Nanobody mutations at a mixed polar and nonpolar site on nucleoside diphosphate kinase

The site on this Bacillota nucleoside diphosphate kinase posed a problem of mixed chemistry. Charged and amide side chains lay among isoleucines and prolines, so a binder had to cover nonpolar patches while replacing the hydrogen bonds that polar groups otherwise make with water.

Target sequence: MERTLVLIKPDGVRRKLIGKIISFYEKKNLNIIALKMLRVNRELAEEHYSQHKGRQYFNELIEYITEGKLCAMVIEGRDAITIVRNINGNKDPKIAPMGSIRGIYASDTTKNLVHASDNMENAEKEIKIWFPEFEIC

Starting nanobody: EVQLVESGGGLVQPGGSLRLSCAASGGTYRIAFMGWFRQAPGKEREFVAAIGMILGLTAYADSVKGRFTISADNSKNTAYLQMNSLKPEDTAVYYCAKFNEYGPDDWGQGTLVTVSS

Structure prediction before any mutation:
Amino acid sequence: MERTLVLIKPDGVRRKLIGKIISFYEKKNLNIIALKMLRVNRELAEEHYSQHKGRQYFNELIEYITEGKLCAMVIEGRDAITIVRNINGNKDPKIAPMGSIRGIYASDTTKNLVHASDNMENAEKEIKIWFPEFEIC
Amino acid sequence: EVQLVESGGGLVQPGGSLRLSCAASGGTYRIAFMGWFRQAPGKEREFVAAIGMILGLTAYADSVKGRFTISADNSKNTAYLQMNSLKPEDTAVYYCAKFNEYGPDDWGQGTLVTVSS
Repeated sequence: MERTLVLIKPDGVRRKLIGKIISFYEKKNLNIIALKMLRVNRELAEEHYSQHKGRQYFNELIEYITEGKLCAMVIEGRDAITIVRNINGNKDPKIAPMGSIRGIYASDTTKNLVHASDNMENAEKEIKIWFPEFEIC
Repeated sequence: EVQLVESGGGLVQPGGSLRLSCAASGGTYRIAFMGWFRQAPGKEREFVAAIGMILGLTAYADSVKGRFTISADNSKNTAYLQMNSLKPEDTAVYYCAKFNEYGPDDWGQGTLVTVSS
């Protein structure tokens, strides 16, 4: 059983897509084992994106995920990391698969609705960043 | 750290068909997406098709929709591009790629496809 961190970013919340996005994951029989809504402060955002520190786009990433409320969750299931990434689709909507979240809903590459951990090592780190252990069911 | 090996290129007449393969090996983590880009002489590399390796969801460039079909075999960690109704403008070097969230990050060496009468 794998675990992955998923964020519905502020544009997904603002556009009232929380339920629609969550249904994609549940439709694949994945378990939501933690779920919360919060406003992300800069310290949390910088910890989450620490691998991107020093990149030209780093401040844009921070400004984006702190611009409003977001929904964070831990999703669990067999092959969950890869399944969730397939469900989310490619960040560029021009090449995102038509049945993916980004293929259906995203309109530009800057604000792309969702985040998912890209591998097991990063999933473990990101889950600890966003969820203390007692918040995970 | 992932190695991508393409095969299946060659010379074909207009209207003909070819099937490209891309086998992936190595790497620490499962590959989420594979796909194809192509580059004609004097032009930039352009997107052709992509597939999610576990769910099979696909994306195609408008210029190849209805003619090309991408598929995957998870047990062999391999993607296939079936190219039908080939046209001279499909002539290019076709590169297999592994995709991360931001786009392609590992490339094969390319295989030449030439469509000429």

All structures and binding changes came from a computed assessment of each variant's interface, not from measurement. Residues are numbered sequentially along each chain, without an antibody scheme. Each mutant was made from, and compared with, the template, meaning the best design up to that point.

The first mutant, A32→N and F33→Y in CDR1 with M53→F in CDR2, came out far behind in the prediction. In the template, A32 and M53 made backbone hydrogen bonds to target N86, and F33 lay against target R85, N86, G89 and P97. Larger residues may have crowded this area, but the mutant had no reliable pose to show it.

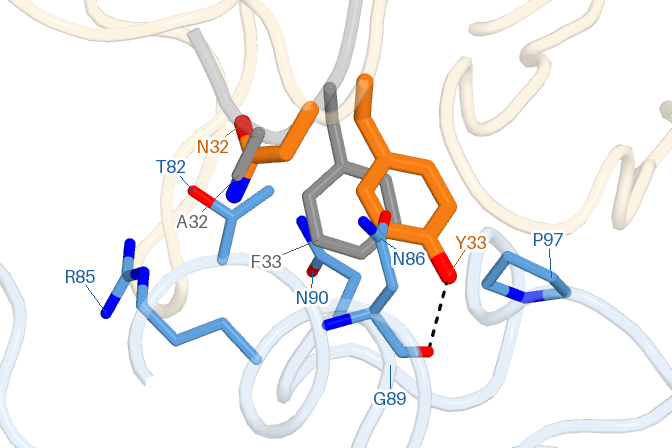
F33→Y and A32→N near target R85, N86 and P97, with old side chains gray, new ones orange and target residues blue. In every panel, a dashed line is a polar contact in that particular model; only those that persist from model to model count as bonds in the text.

R30→S was expected to reduce affinity. The CDR1 arginine had formed a salt bridge with target D79 and rested on target T82. The mutant's placement was uncertain, though serine was plausibly too short to replace those contacts.

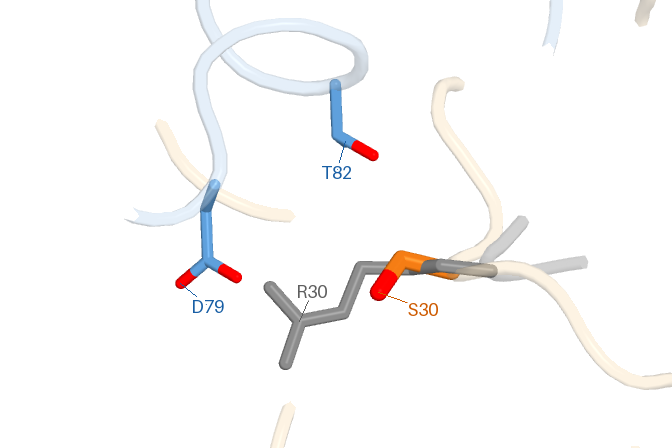
R30→S beside target D79 and T82.

Pairing M53→E with L55→P in CDR2 put the design behind in the prediction. L55 had touched target K28, I83, N86 and I87, and both positions made backbone hydrogen bonds to that N86. Proline lacks an amide hydrogen and may have distorted the loop, but no dependable structure emerged, and the glutamate could also have contributed.

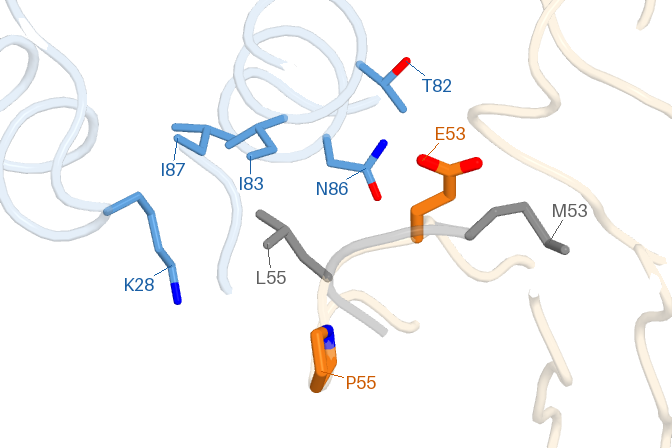
L55→P and M53→E overlaid on the template's pose, near target K28, I83 and N86.

A mutant carrying R30→Y, F33→Y and T58→I also came out behind in the prediction. It gave up the arginine that paired with target D79, altered the ring over target N86, and changed a CDR2 residue whose backbone bonded to that of target M98. Its own contacts were unresolved, leaving the cause open.

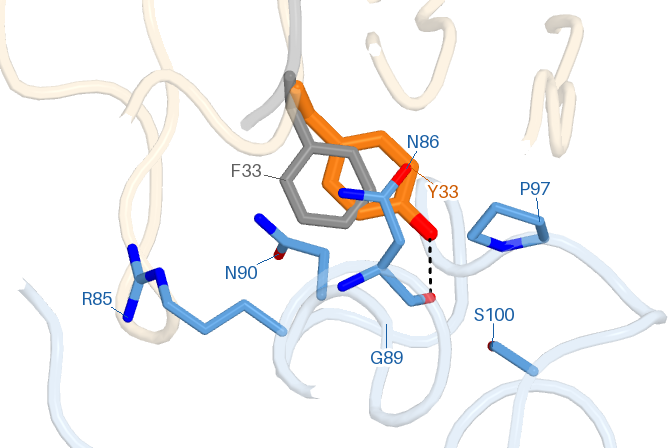
F33→Y among target R85, N86, G89 and P97.

Together, G52→A and L57→V in CDR2 and F99→K in CDR3 were expected to enhance affinity, and this mutant became the template. Alanine's methyl group settled against target N86, which glycine had only grazed. Valine kept target P97 but lost G99 and S100, while lysine traded packing on target I95 for glancing contacts. Elsewhere, binder N100 gained a backbone hydrogen bond to target K91, and binder Y102 gained packing and a hydrogen bond with target Y49. These gains apparently outweighed the losses, which included hydrogen bonds from binder Y29 and M53, but no single mutation could be credited.

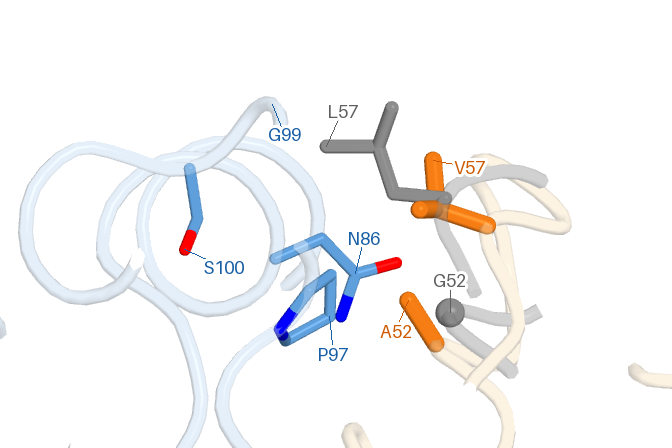
L57→V and G52→A with target N86, P97, G99 and S100.

Combining the reversions A52→G and K99→F with N100→D left the mutant far behind in the prediction, with no trustworthy pose. It removed the methyl group on target N86 and put a negative charge on the residue whose backbone bonded to target K91. Since the starting design had accommodated G52 and F99, the aspartate was a reasonable but unproven suspect.

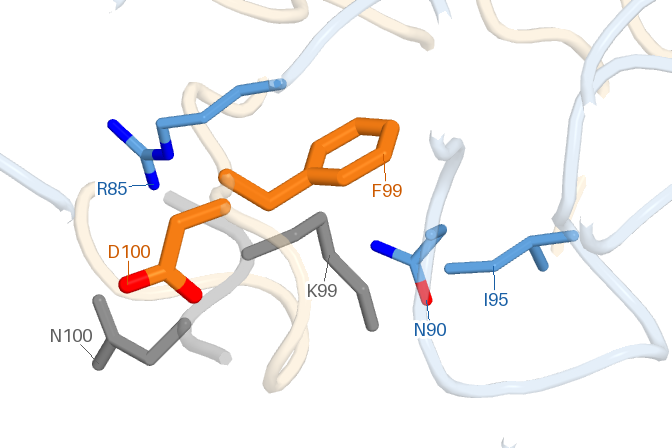
K99→F and N100→D near target R85, N90 and I95.

E101→D alone was expected to reduce affinity sharply. This CDR3 glutamate had formed a salt bridge with target R102. Aspartate keeps the charge but is one methylene shorter, so it may have failed to reach a partner in this template. The mutant could not be placed well enough to check.

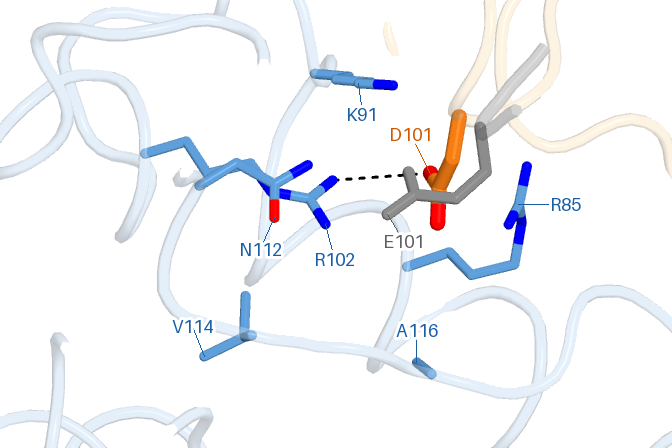
E101→D with target R85, K91 and R102.

With I54→N in CDR2, the design fell far behind in the prediction. Isoleucine had covered target D79, T82 and I83 while its backbone bonded to target N86. No firm pose was found, but a polar amide probably made a poor substitute for hydrocarbon on that surface.

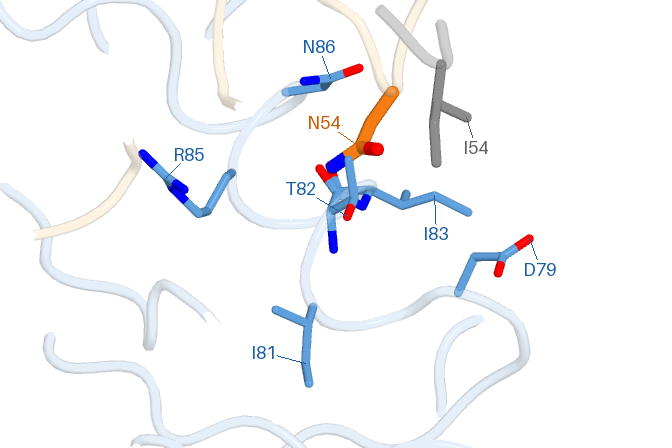
I54→N overlaid on the template's pose, near target D79, T82, I83 and N86.

V57→M was expected to enhance affinity greatly and was carried forward. Where valine had reached only target P97, methionine lay across target N86, P97, G99 and S100. Its long, flexible side chain seemed to fill the space between the target's helix and the adjoining loop. Binder Y29 also regained its hydrogen bond to target E121, and binder R30 and L55 gained packing on target T82 and I83, respectively.

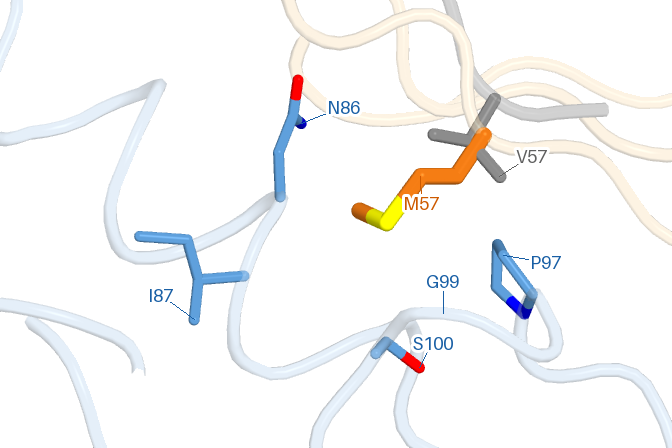
V57→M beside target N86, P97, G99 and S100.

The combination Y29→D, M57→L and E101→D came out about level in the prediction, so the template stayed. In CDR1, D29 hydrogen-bonded to target N119, whereas tyrosine had bonded to target E121. Leucine lost methionine's contact with target N86, and D101 formed its salt bridge with target R85 instead of R102. That alternative partner may explain why aspartate was tolerated here despite its large predicted cost alone.

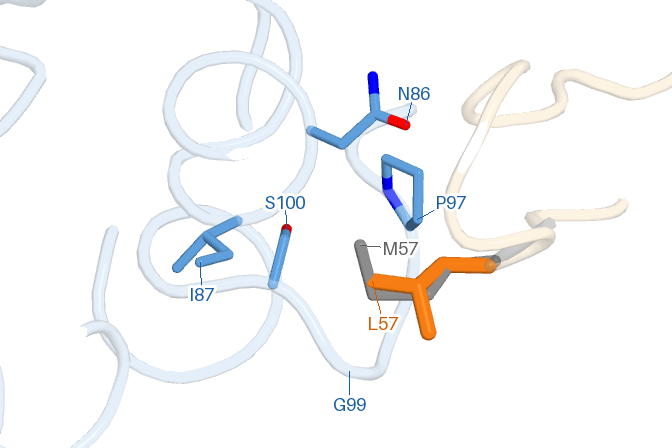
M57→L beside target N86, P97, G99 and S100.

F33→K with Y102→L was expected to reduce affinity severely. F33 had spread over target R85, N86, G89, N90 and P97. In CDR3, Y102 had hydrogen-bonded to target Y49 and H115 while nestling among target Y49, H52, Y57 and L61. The new geometry was uncertain, but neither replacement offered a flat ring, and leucine's side chain could not hydrogen-bond.

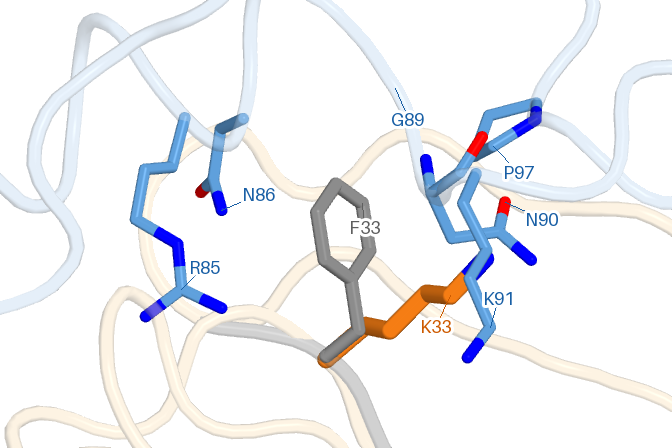
F33→K overlaid on the template's pose, near target R85, N86 and P97.

The mutant with I31→T, F33→S and N100→R came out far behind in the prediction. Binder position 31 still only brushed target T82, and R100 kept the backbone bond to target K91. S33, however, made no lasting contact where phenylalanine had covered a broad patch, and binder M57 lost touch with target N86. Loss of the ring was the likeliest cause, although it was not tested alone.

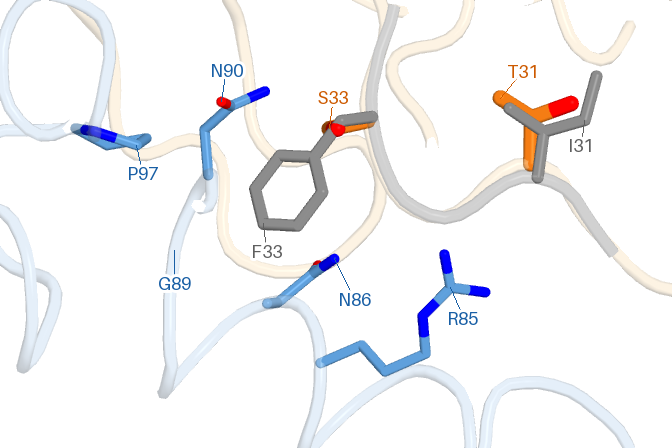
F33→S and I31→T with target R85, N86, G89 and P97.

A large drop in affinity was predicted for F33→V, L55→Y and E101→R together, and no clear binding mode emerged. The mutations shrank the side chain on target G89 and P97, enlarged the one against target I83 and I87, and turned the partner of target R102 into a like charge. Any of these could have been costly.

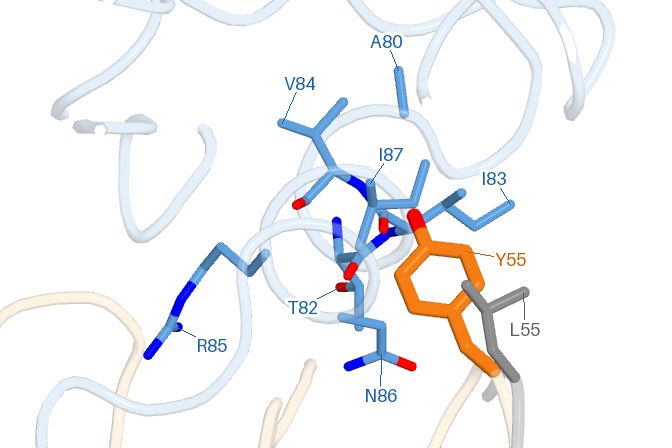
L55→Y overlaid on the template's pose, near target I83, N86 and I87.

R30→Y with F33→Y came out ahead in the prediction and became the template. Y30 gave up the salt bridge with target D79, lay against target I81, N119 and M120, and made a backbone hydrogen bond to target R85. Y33 kept a ring on target N86, G89 and P97 and added a hydrogen bond to the backbone of that N86. These contacts appeared to compensate for those lost by binder Y29. The same pair had fallen behind alongside T58→I in the starting design, suggesting that either that mutation or the different template mattered.

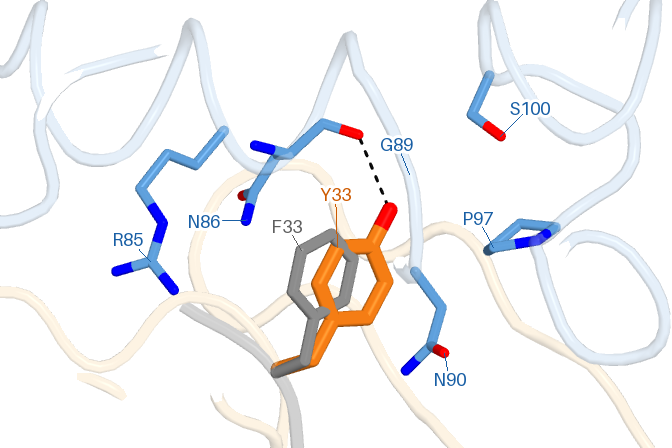
F33→Y among target N86, G89, P97 and S100.

Y33→M, E101→I and D105→W were jointly expected to reduce affinity greatly. They removed the tyrosine bonded to target N86 and the charge paired with target R102, and added bulk at a CDR3 position that had only skimmed target K91. The lost polar contacts offered a plausible explanation, though the complex could not be modelled with confidence.

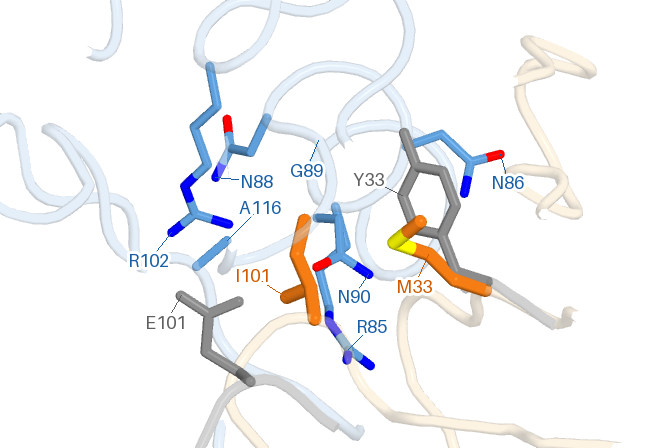
Y33→M and E101→I overlaid on the template's pose, near target R85, N86 and R102.

I31→H with G103→S landed far behind in the prediction. Neither new residue held a stable contact, whereas I31 had grazed target T82 and G103 had made a backbone hydrogen bond to target K91. The bonds from binder Y30 to target R85 and binder Y102 to target Y49 also disappeared. Glycine may have allowed a CDR3 conformation that other residues disfavor, though histidine's share was unknown.

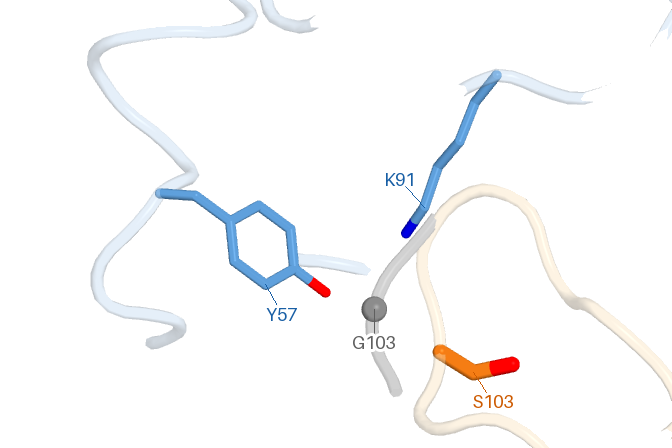
G103→S near target Y57 and K91.

For A52→L, N100→Y and G103→V, the expectation was much lower affinity. All three added bulk where the binder approached closely, at target N86 for A52 and at target K91 for the two CDR3 backbone bonds. Crowding was a natural inference, but there was no reliable pose to confirm it.

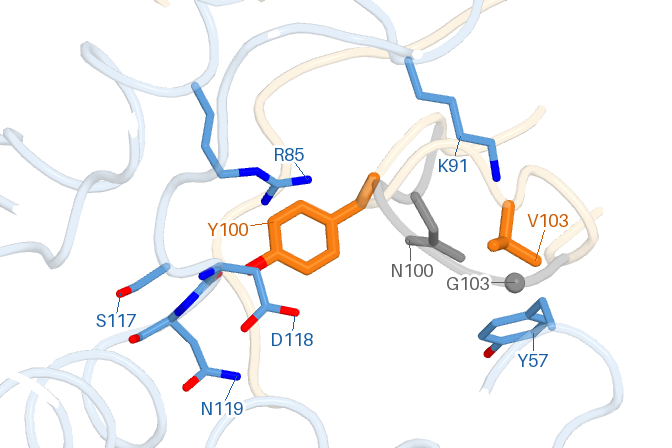
G103→V and N100→Y overlaid on the template's pose, near target Y57, R85 and K91.

I54→L with K99→R left predicted affinity essentially unchanged, and the template was retained. Leucine reproduced isoleucine's contacts with target D79, T82, I83 and N86, and arginine leaned on target N90 as lysine had. A new salt bridge between binder D105 and target K91 brought no evident net gain.

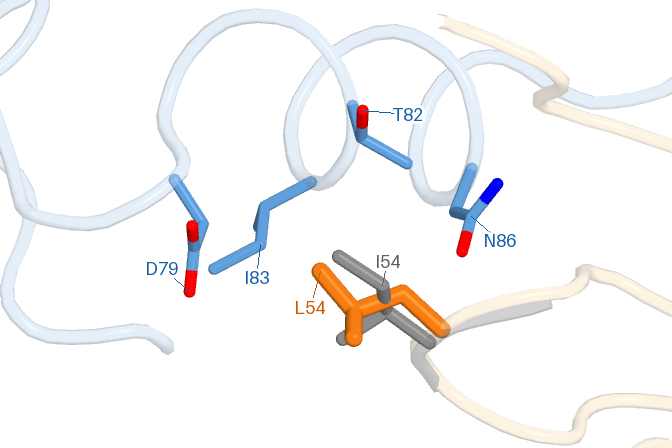
I54→L with target D79, T82, I83 and N86.

The best design overall carried R30→Y, F33→Y, G52→A, L57→M and F99→K. It came out far ahead of the starting nanobody in the prediction, with a confidently modelled interface.

Final sequence: EVQLVESGGGLVQPGGSLRLSCAASGGTYYIAYMGWFRQAPGKEREFVAAIAMILGMTAYADSVKGRFTISADNSKNTAYLQMNSLKPEDTAVYYCAKKNEYGPDDWGQGTLVTVSS

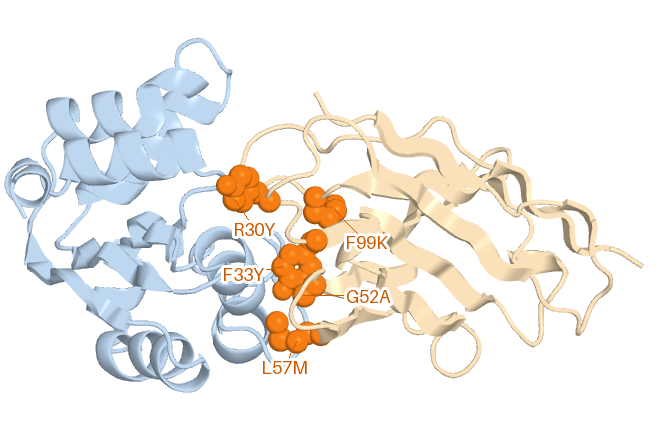
The final complex, with the target pale blue, the binder pale orange and side chains that differ from the start as orange spheres.

The predictions favored a binder that enclosed target N86, using backbone hydrogen bonds from A32, I54 and L55, a small alanine at 52 and an aromatic ring at 33. Around this center, they favored aliphatic residues at binder 54 and 55 and a long nonpolar side chain at 57, where methionine in place of valine gave the only gain traced to a single mutation. Tyrosines at binder 30 and 33 were favored as a pair in the later template. In CDR3, the preferred arrangement had E101 paired with target R102, Y102 bonded to target Y49 and H115, and the backbones of N100 and G103 holding target K91.

The predictions disfavored serine at binder 30 and asparagine at 54, and tolerated aspartate at 101 only alongside other mutations. Evidence from combined mutations also argued against removing the rings at binder 33 and 102, putting proline or tyrosine at 55, losing the negative charge at 101, or adding bulk at 32, 52, 100 and 103.